# Nanobody substitutions at the surface of methylmalonyl-CoA epimerase

An arginine projects from a helix of the target, methylmalonyl-CoA epimerase from Thermaceae, and every binding loop of the starting nanobody reaches it. All structures and binding changes here are computed, not measured.

Target sequence: MRLHHVGIAVEDLEEAKARYLLLGFSPLAEGEVAAQGVRVAMLRGEGETLLELLAPLGPDTPVGRFLERRGPGLHHLAFATGQIEEDLARLKAEGAKLIDEVPRPGFGGHRVAFLHPAFGLGVLWELVEA

Starting nanobody: QVQLVETGGGLVQTGGSLRLSCKASGRTFGTVDMGWFRQAPGKERDFVAKIRVHNGKTTYADSVKGRFTISRDNASNMVYLLMNNLKPEDTAVYYCAAEVDWPSPYGDYGYEIYWGQGTQVTVSS

Modelled complex:
């Protein structure tokens, strides 16, 4: 699988965007995922791997609670797949615990599924059908 | 698989002070809170104090507010409980605790609590 993006939880989206601009990253897309209570900015640098900045729309949201408990920083790694159901079934057979048993729509309409972070050795893994 | 080892317990007179220490080792990633609980003979284990790892925010039980101070050394993974103006009712086994949480994309997971072996504090009249 290809590393599709790195998800980063941030307190202030505009401040975070400005910091990554210093590293040569630039905005590719931005929008809200109201169902998740989050504002997302996708940033592009020199390579194929994107940065996904996640800012909460309020404190009582999934990312808001993440920030309160853990502070800002790495939220997840996302891996691109052409065959999300087959890859989920294979990873489950290898002992992965699925958070999303069935793929769901993510930012930009791509199908996604999260794995329980125990299999990622404390890192939250997301599969992205791309 | 957090391992917690308490030290600093002992016998002290009413009005005295003690400082408890707790060293955390092993897989400490995912720890969100560290703190202290106590268990008096014949009673349940009661909350005493905790500190939020990422921002240092402290919380105290009402019975110890103003007398006890929790602190943490980030570099050494040490947590301390400074206990001032001790009273006979503070007599208990004191347990270091670590709350470990898994990151979640949609909401809260449950959490796990890891416990030390405990250290005895005895406050004499």
């Amino acid at each position: 699988m290809r590393l599709h993006h790195v998800g980063i939880a941030v307190e202030d989206l505009e401040e975070a965007k400005a910091r990554y601009l210093l590293l040569g990253f630039s905005p590719l897309a931005e929008g809200e995922v109201a169902a998740q209570g989050v504002r997302v900015a996708m940033l592009r640098g020199e390579g194929e791997t994107l940065l996904e900045l996640l800012a909460p729309l309020g404190p009582d949201t999934p990312v808001g609670r993440f920030l309160e408990r853990r502070g800002p920083g790495l939220h997840h790694l996302a891996f691109a797949t052409g065959q999300i159901e087959e890859d989920l079934a294979r990873l489950k057979a290898e002992g992965a615990k699925l958070i999303d048993e069935v793929p769901r729509p993510g930012f930009g309409g791509h199908r996604v599924a999260f794995l329980h972070p125990a299999f990622g050795l404390g890192v939250l893994w997301e599969l992205v059908e791309a | 698989q957090v391992q917690l080892v308490e030290t600093g317990g002992g016998l002290v007179q009413t009005g005295g002070s003690l400082r408890l220490s707790c060293k955390a080792s092993g897989r400490t990633f995912g720890t969100v809170d560290m703190g202290w609980f106590r268990q008096a003979p014949g009673k349940e284990r009661d909350f005493v104090a905790k500190i939020r790892v990422h921002n240092g925010k402290t919380t105290y039980a009402d019975s110890v507010k103003g007398r006890f101070t929790i602190s943490r050394d980030n570099a050494s993974n040490m947590v301390y409980l400074l206990m001032n103006n001790l009273k006979p009712e503070d007599t208990a086994v004191y347990y270091c605790a670590a709350e470990v949480d898994w990151p979640s994309p949609y909401g809260d997971y449950g959490y796990e609590i890891y416990w030390g072996q405990g250290t005895q504090v005895t406050v004499s009249s």

Numbering is sequential along each chain, with no antibody scheme. The arginine is target R69, which forms salt bridges with binder E99 and D101. Substitutions are always in the binder, and the residues they contact are the target's.

## The helix and its neighbouring strands

Round 1 applies G30N/W102Y/G107D/D108P to the starting design. G30 grazes R70, W102 rests on H116, P117 and A118, G107 skims P62 and R65, and D108 pairs with R65. From what the model says, the set likely diminishes binding greatly. No reliable pose emerges, though losing the R65 salt bridge and constraining the loop could both contribute.

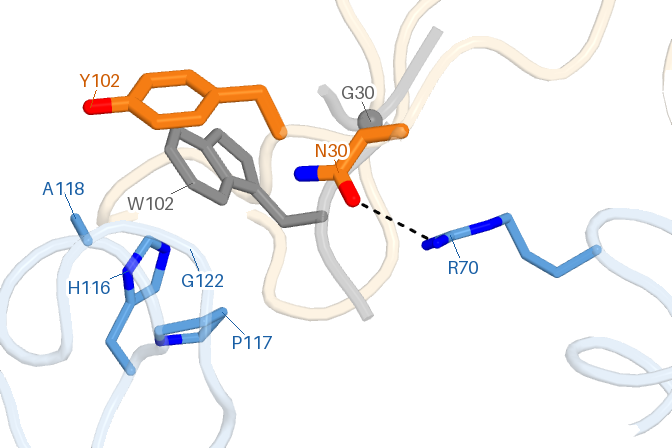
W102Y and G30N near target R70, H116, P117 and G122, with old side chains gray, new ones orange and target residues blue. Dashes in these pictures mark polar contacts in a single prediction; a bond that most other predictions lack is treated as absent in the text.

Round 2 tries G30E/H54S/P103T/Y109M. G30 lies by R70, while H54 hydrogen-bonds to the E68 backbone and touches R70 and G71. P103 meets F66 and P117, and Y109 meets I99 and H116. Upon these substitutions, the complex is predicted to form far less readily. Its geometry is uncertain, but removing several rings may cost packing.

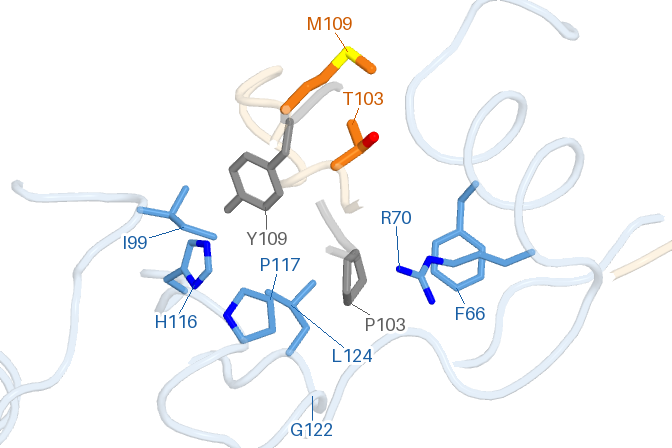
P103T and Y109M laid onto the starting pose, near target F66, I99, H116 and P117.

Round 3 is R52Y/Y106F/G107N. R52 forms a salt bridge with E68, hydrogen-bonds to its backbone and lies against R69. Y106 sits among Q36, I99 and F114, hydrogen-bonding to D100 and R104, and G107 skims P62 and R65. The set makes predicted binding much weaker, with no dependable pose. Losing arginine's charge or tyrosine's hydroxyl is a plausible cause.

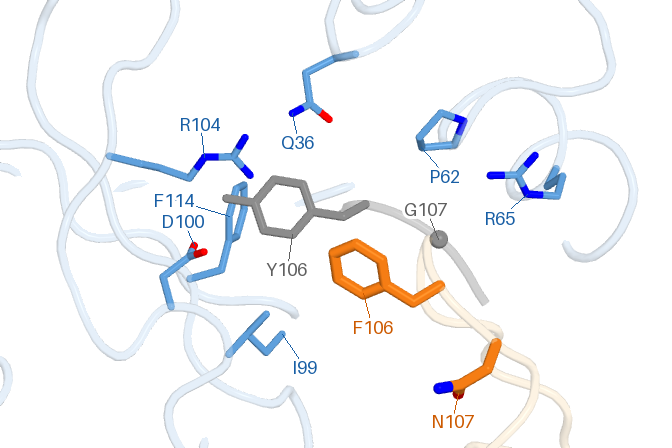
Y106F and G107N near target R65, D100, R104 and F114.

Round 4, still on the starting design, is W102Y/P103F. W102 covers H116, P117 and A118, and P103 touches F66 and P117. Introduced into this binder, the pair is a predicted improvement and becomes the running best. Y102 keeps P117, while F103 lies against F66, R69 and R70. Binder V32 gains R70, F29 loses L121, and D101 retains only its R69 salt bridge. A phenyl ring may suit the helix's aromatic ring and long arginine stems, although neither substitution is tested alone.

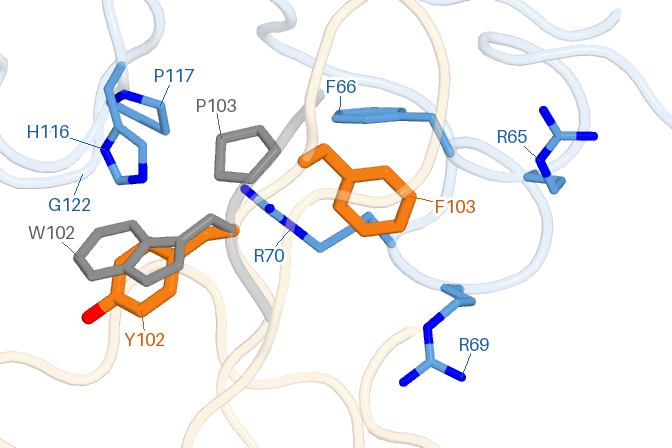
P103F and W102Y near target F66, R69, R70 and P117.

## CDR3 and the flanking loops

Round 5 tries H54I/D101Q/F103Q. H54 spans E68 to G71, D101 pairs with R69, and F103 contacts F66, R69 and R70. The computed verdict is a large loss. The binder cannot be placed with confidence, perhaps because the helix loses both an opposite charge and aromatic partners.

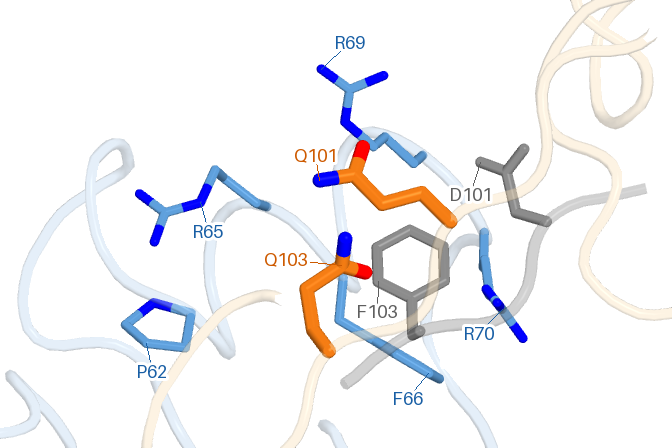
F103Q and D101Q near target F66, R69 and R70.

Round 6 is R27G/P105A/Y109P. R27 hydrogen-bonds to the L121 backbone, P105 rests on F114 and L124, and Y109 now has no lasting contact. The predicted consequence is greatly weakened binding, without a settled pose. Removing one proline and adding another may reshape CDR3.

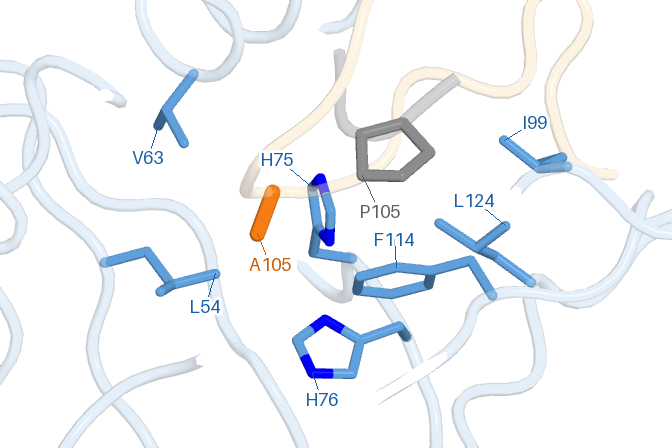
P105A near target I99, F114 and L124.

Round 7 lengthens two side chains with V32I/D101E. V32 touches R69 and R70, and D101 pairs with R69. According to the model, the pair likely diminishes binding. I32 keeps the same partners, and E101 retains the salt bridge while adding R69 packing and a backbone hydrogen bond to R70. Binder F29 regains L121, but binder E99 loses its bridge to R69. The extra length may disturb the arrangement around that arginine.

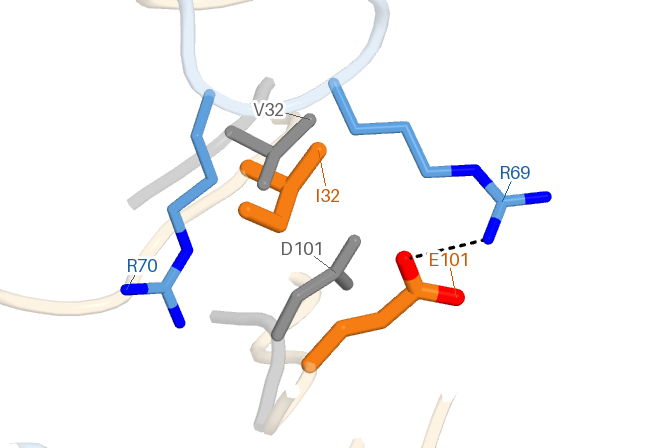
V32I and D101E beside target R69 and R70.

Round 8 tries D101H/P105I/G107I/Y109E. D101 pairs with R69, P105 meets F114 and L124, G107 brushes P62 and R65, and Y109 lacks a steady partner. With these substitutions, the modelled complex forms far less readily. No trustworthy pose results; the lost charge at 101 or added bulk in the loop could be responsible.

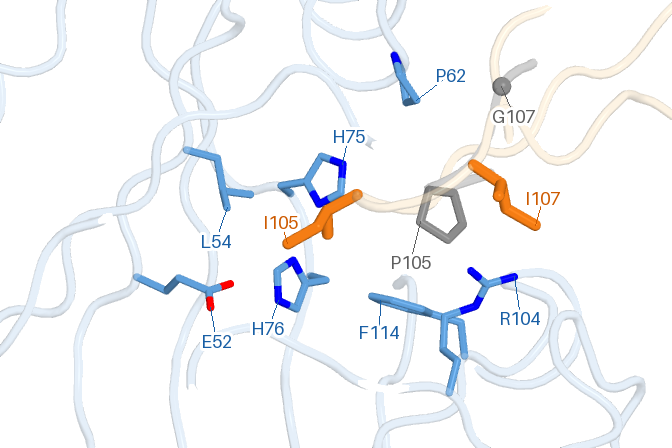
P105I and G107I near target P62, R104 and F114.

Round 9 is G30E/V32I. G30 grazes R70, and V32 lies against R69 and R70. The pair makes predicted binding weaker. E30 touches G122 and hydrogen-bonds to its backbone, I32 keeps both arginines, and binder D101 regains its backbone bond to R70. These contacts do not explain the loss. V32I, shared with round 7, is a suspect but is never isolated.

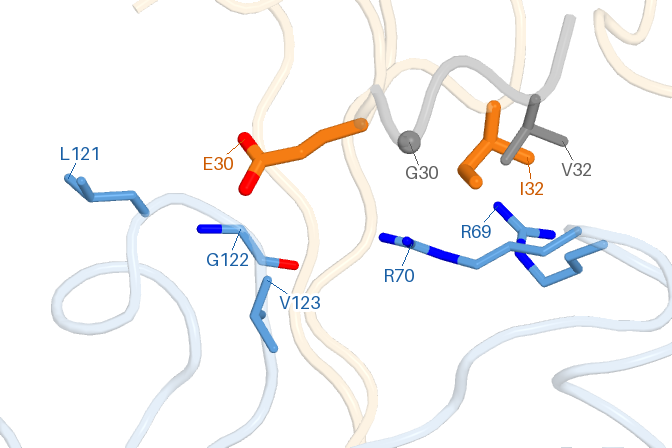
V32I and G30E near target R69, R70 and G122.

Round 10 tries H54N/F103W/Y106L/Y109F. H54 spans E68 to G71, and F103 meets F66, R69 and R70. Y106 contacts I99, R104 and F114 and hydrogen-bonds to D100, while Y109 has no stable contact. In this binder, the set is a large predicted setback, leaving the pose unresolved. Leucine cannot reproduce the ring or hydroxyl of Y106, and tryptophan may crowd the helix.

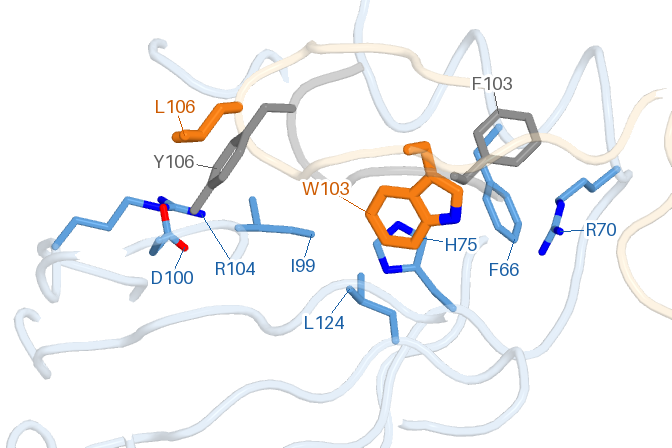
F103W and Y106L near target F66, R70, D100 and R104.

## The helix end and the L121–G122 loop

Round 11 is G30N/H54Y/Y111S. G30 brushes R70, H54 bonds to the E68 backbone and touches R69, R70 and G71, and Y111 has no lasting partner. The model's verdict is a gain, making this the running best. N30 touches G122 and hydrogen-bonds to its backbone, Y54 keeps the packing without the E68 bond, and binder F29 regains L121. A neutral amide at 30 or a larger ring at 54 may help, but the substitutions cannot be separated, and E30 makes similar contacts in a losing design.

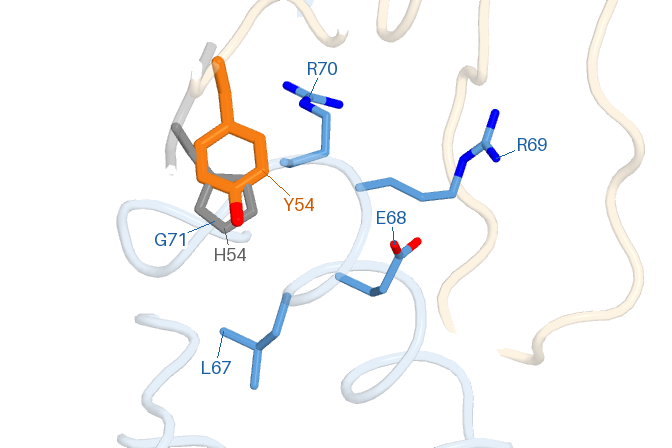
H54Y beside target E68, R69, R70 and G71.

Round 12 tries R52L/Y54F/Y106F. R52 engages E68 and R69, Y54 covers R69 to G71, and Y106 hydrogen-bonds to D100 amid Q36, I99, R104 and F114. The expected consequence is sharply weakened binding, with no convincing pose. As in round 3, the R52 charge and Y106 hydroxyl disappear together, suggesting that at least one matters.

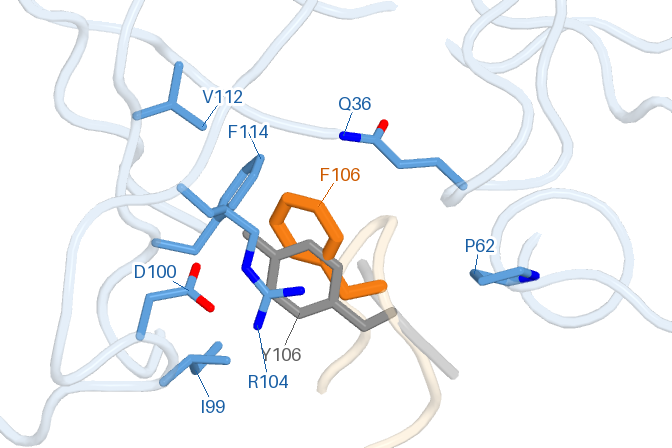
Y106F near target Q36, I99, D100, R104 and F114.

Round 13 is F29L/G107D. F29 rests on L121 and G122, and G107 skims P62 and R65. From what the model says, the pair likely has little effect on binding, so the running best stands. L29 keeps only G122, binder R27 picks up L121, and D107 remains marginal. Both positions appear to tolerate these replacements.

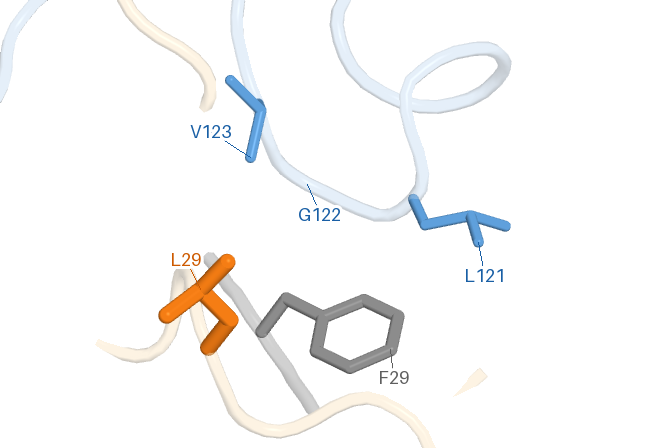
F29L beside target L121, G122 and V123.

## Around H116 and the helix arginines

Round 14 tries R27M/Y102S/F103W/Y106I. R27 grazes A118, Y102 covers H116 and P117, F103 meets F66, and Y106 bonds to D100 beside Q36, I99, R104 and F114. Upon these substitutions, the complex is predicted to form much less readily. M27 has no steady partner, S102 keeps only H116, and I106 scarcely reaches P62, D100 and R104, though W103 contacts F66, R70 and L124. Binder Y109 shifts from H116 to R65, F29 loses L121, and N30 loses its G122 bond. Lost aromatic packing at 102 and 106 may outweigh anything tryptophan adds.

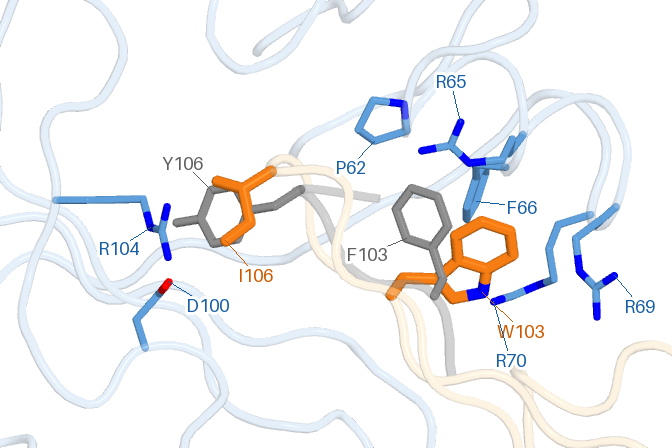
F103W and Y106I near target F66, R70, D100 and R104.

Round 15 is F29L/G107D/Y109D/G110I. F29 touches L121 and G122, G107 brushes P62 and R65, Y109 leans on and hydrogen-bonds to H116, and G110 has no regular contact. The set makes predicted binding stronger and is carried forward. D109 forms a salt bridge with R65, L29 keeps G122, D107 grazes D60 and P62, and I110 skims I99, H116 and P117. Binder D33 gains a bridge to R69, and P105 gains I99. Since F29L/G107D alone is neutral, the gain probably depends on Y109D, G110I or both, plausibly through better charge pairing with the helix.

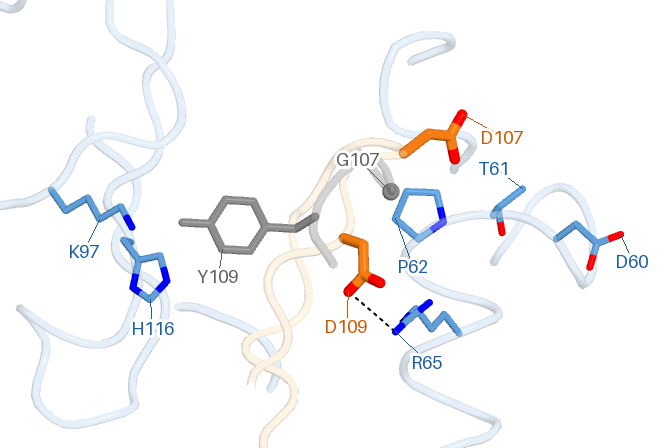
Y109D and G107D near target D60, P62, R65 and H116.

Round 16 tries Y54K/D101E. Y54 covers R69, R70 and G71, and D101 now pairs with both R65 and R69. Introduced into this binder, the pair is a large predicted setback, with no reliable pose. Lysine may be repelled by the arginines, and D101E also features in the milder loss of round 7.

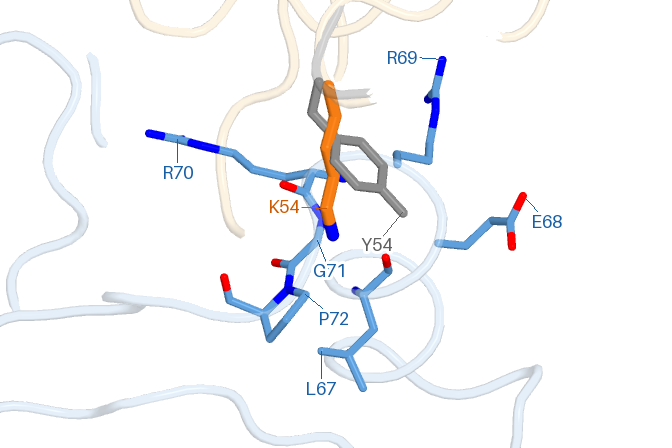
Y54K laid onto the earlier design's pose, beside target E68, R69, R70 and G71.

## The whole interface

The overall best is the round 15 design, predicted to bind far better than the start. It carries F29L/G30N/H54Y/W102Y/P103F/G107D/Y109D/G110I/Y111S, from rounds 4, 11 and 15.

Final nanobody: QVQLVETGGGLVQTGGSLRLSCKASGRTLNTVDMGWFRQAPGKERDFVAKIRVYNGKTTYADSVKGRFTISRDNASNMVYLLMNNLKPEDTAVYYCAAEVDYFSPYDDDISEIYWGQGTQVTVSS

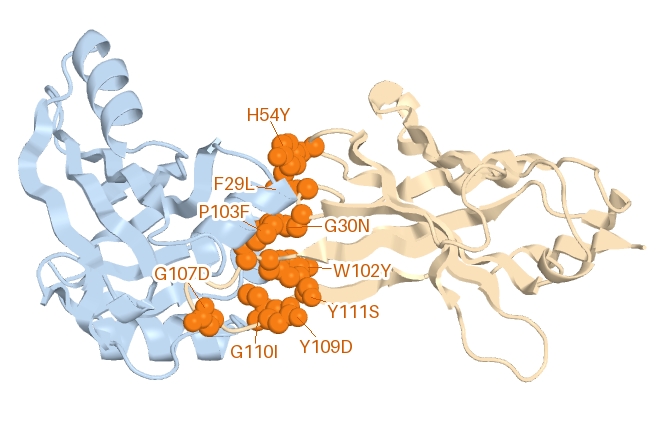
The final complex, with the target pale blue, the binder pale orange and side chains that differ from the start as orange spheres.

The predictions favor acidic side chains facing the target's helix: binder D33, E99 and D101 at R69, and D101 and D109 at R65, with binder R52 pairing with target E68. They also favor aromatic packing, with Y54 at the helix end, F103 on F66, and Y102 on H116 and P117. Binder P105 and Y106 cover target I99 and F114, with Y106 hydrogen-bonding to D100 and R104, while N30 offers a neutral hydrogen-bonding group to the G122 backbone.

Because substitutions always come in groups, the cautions are inferences. Every variant replacing binder R52, D101, P105 or Y106 is predicted to fare worse. The predictions likewise favor avoiding isoleucine at 32, lysine at 54, and either a polar side chain or tryptophan at 103.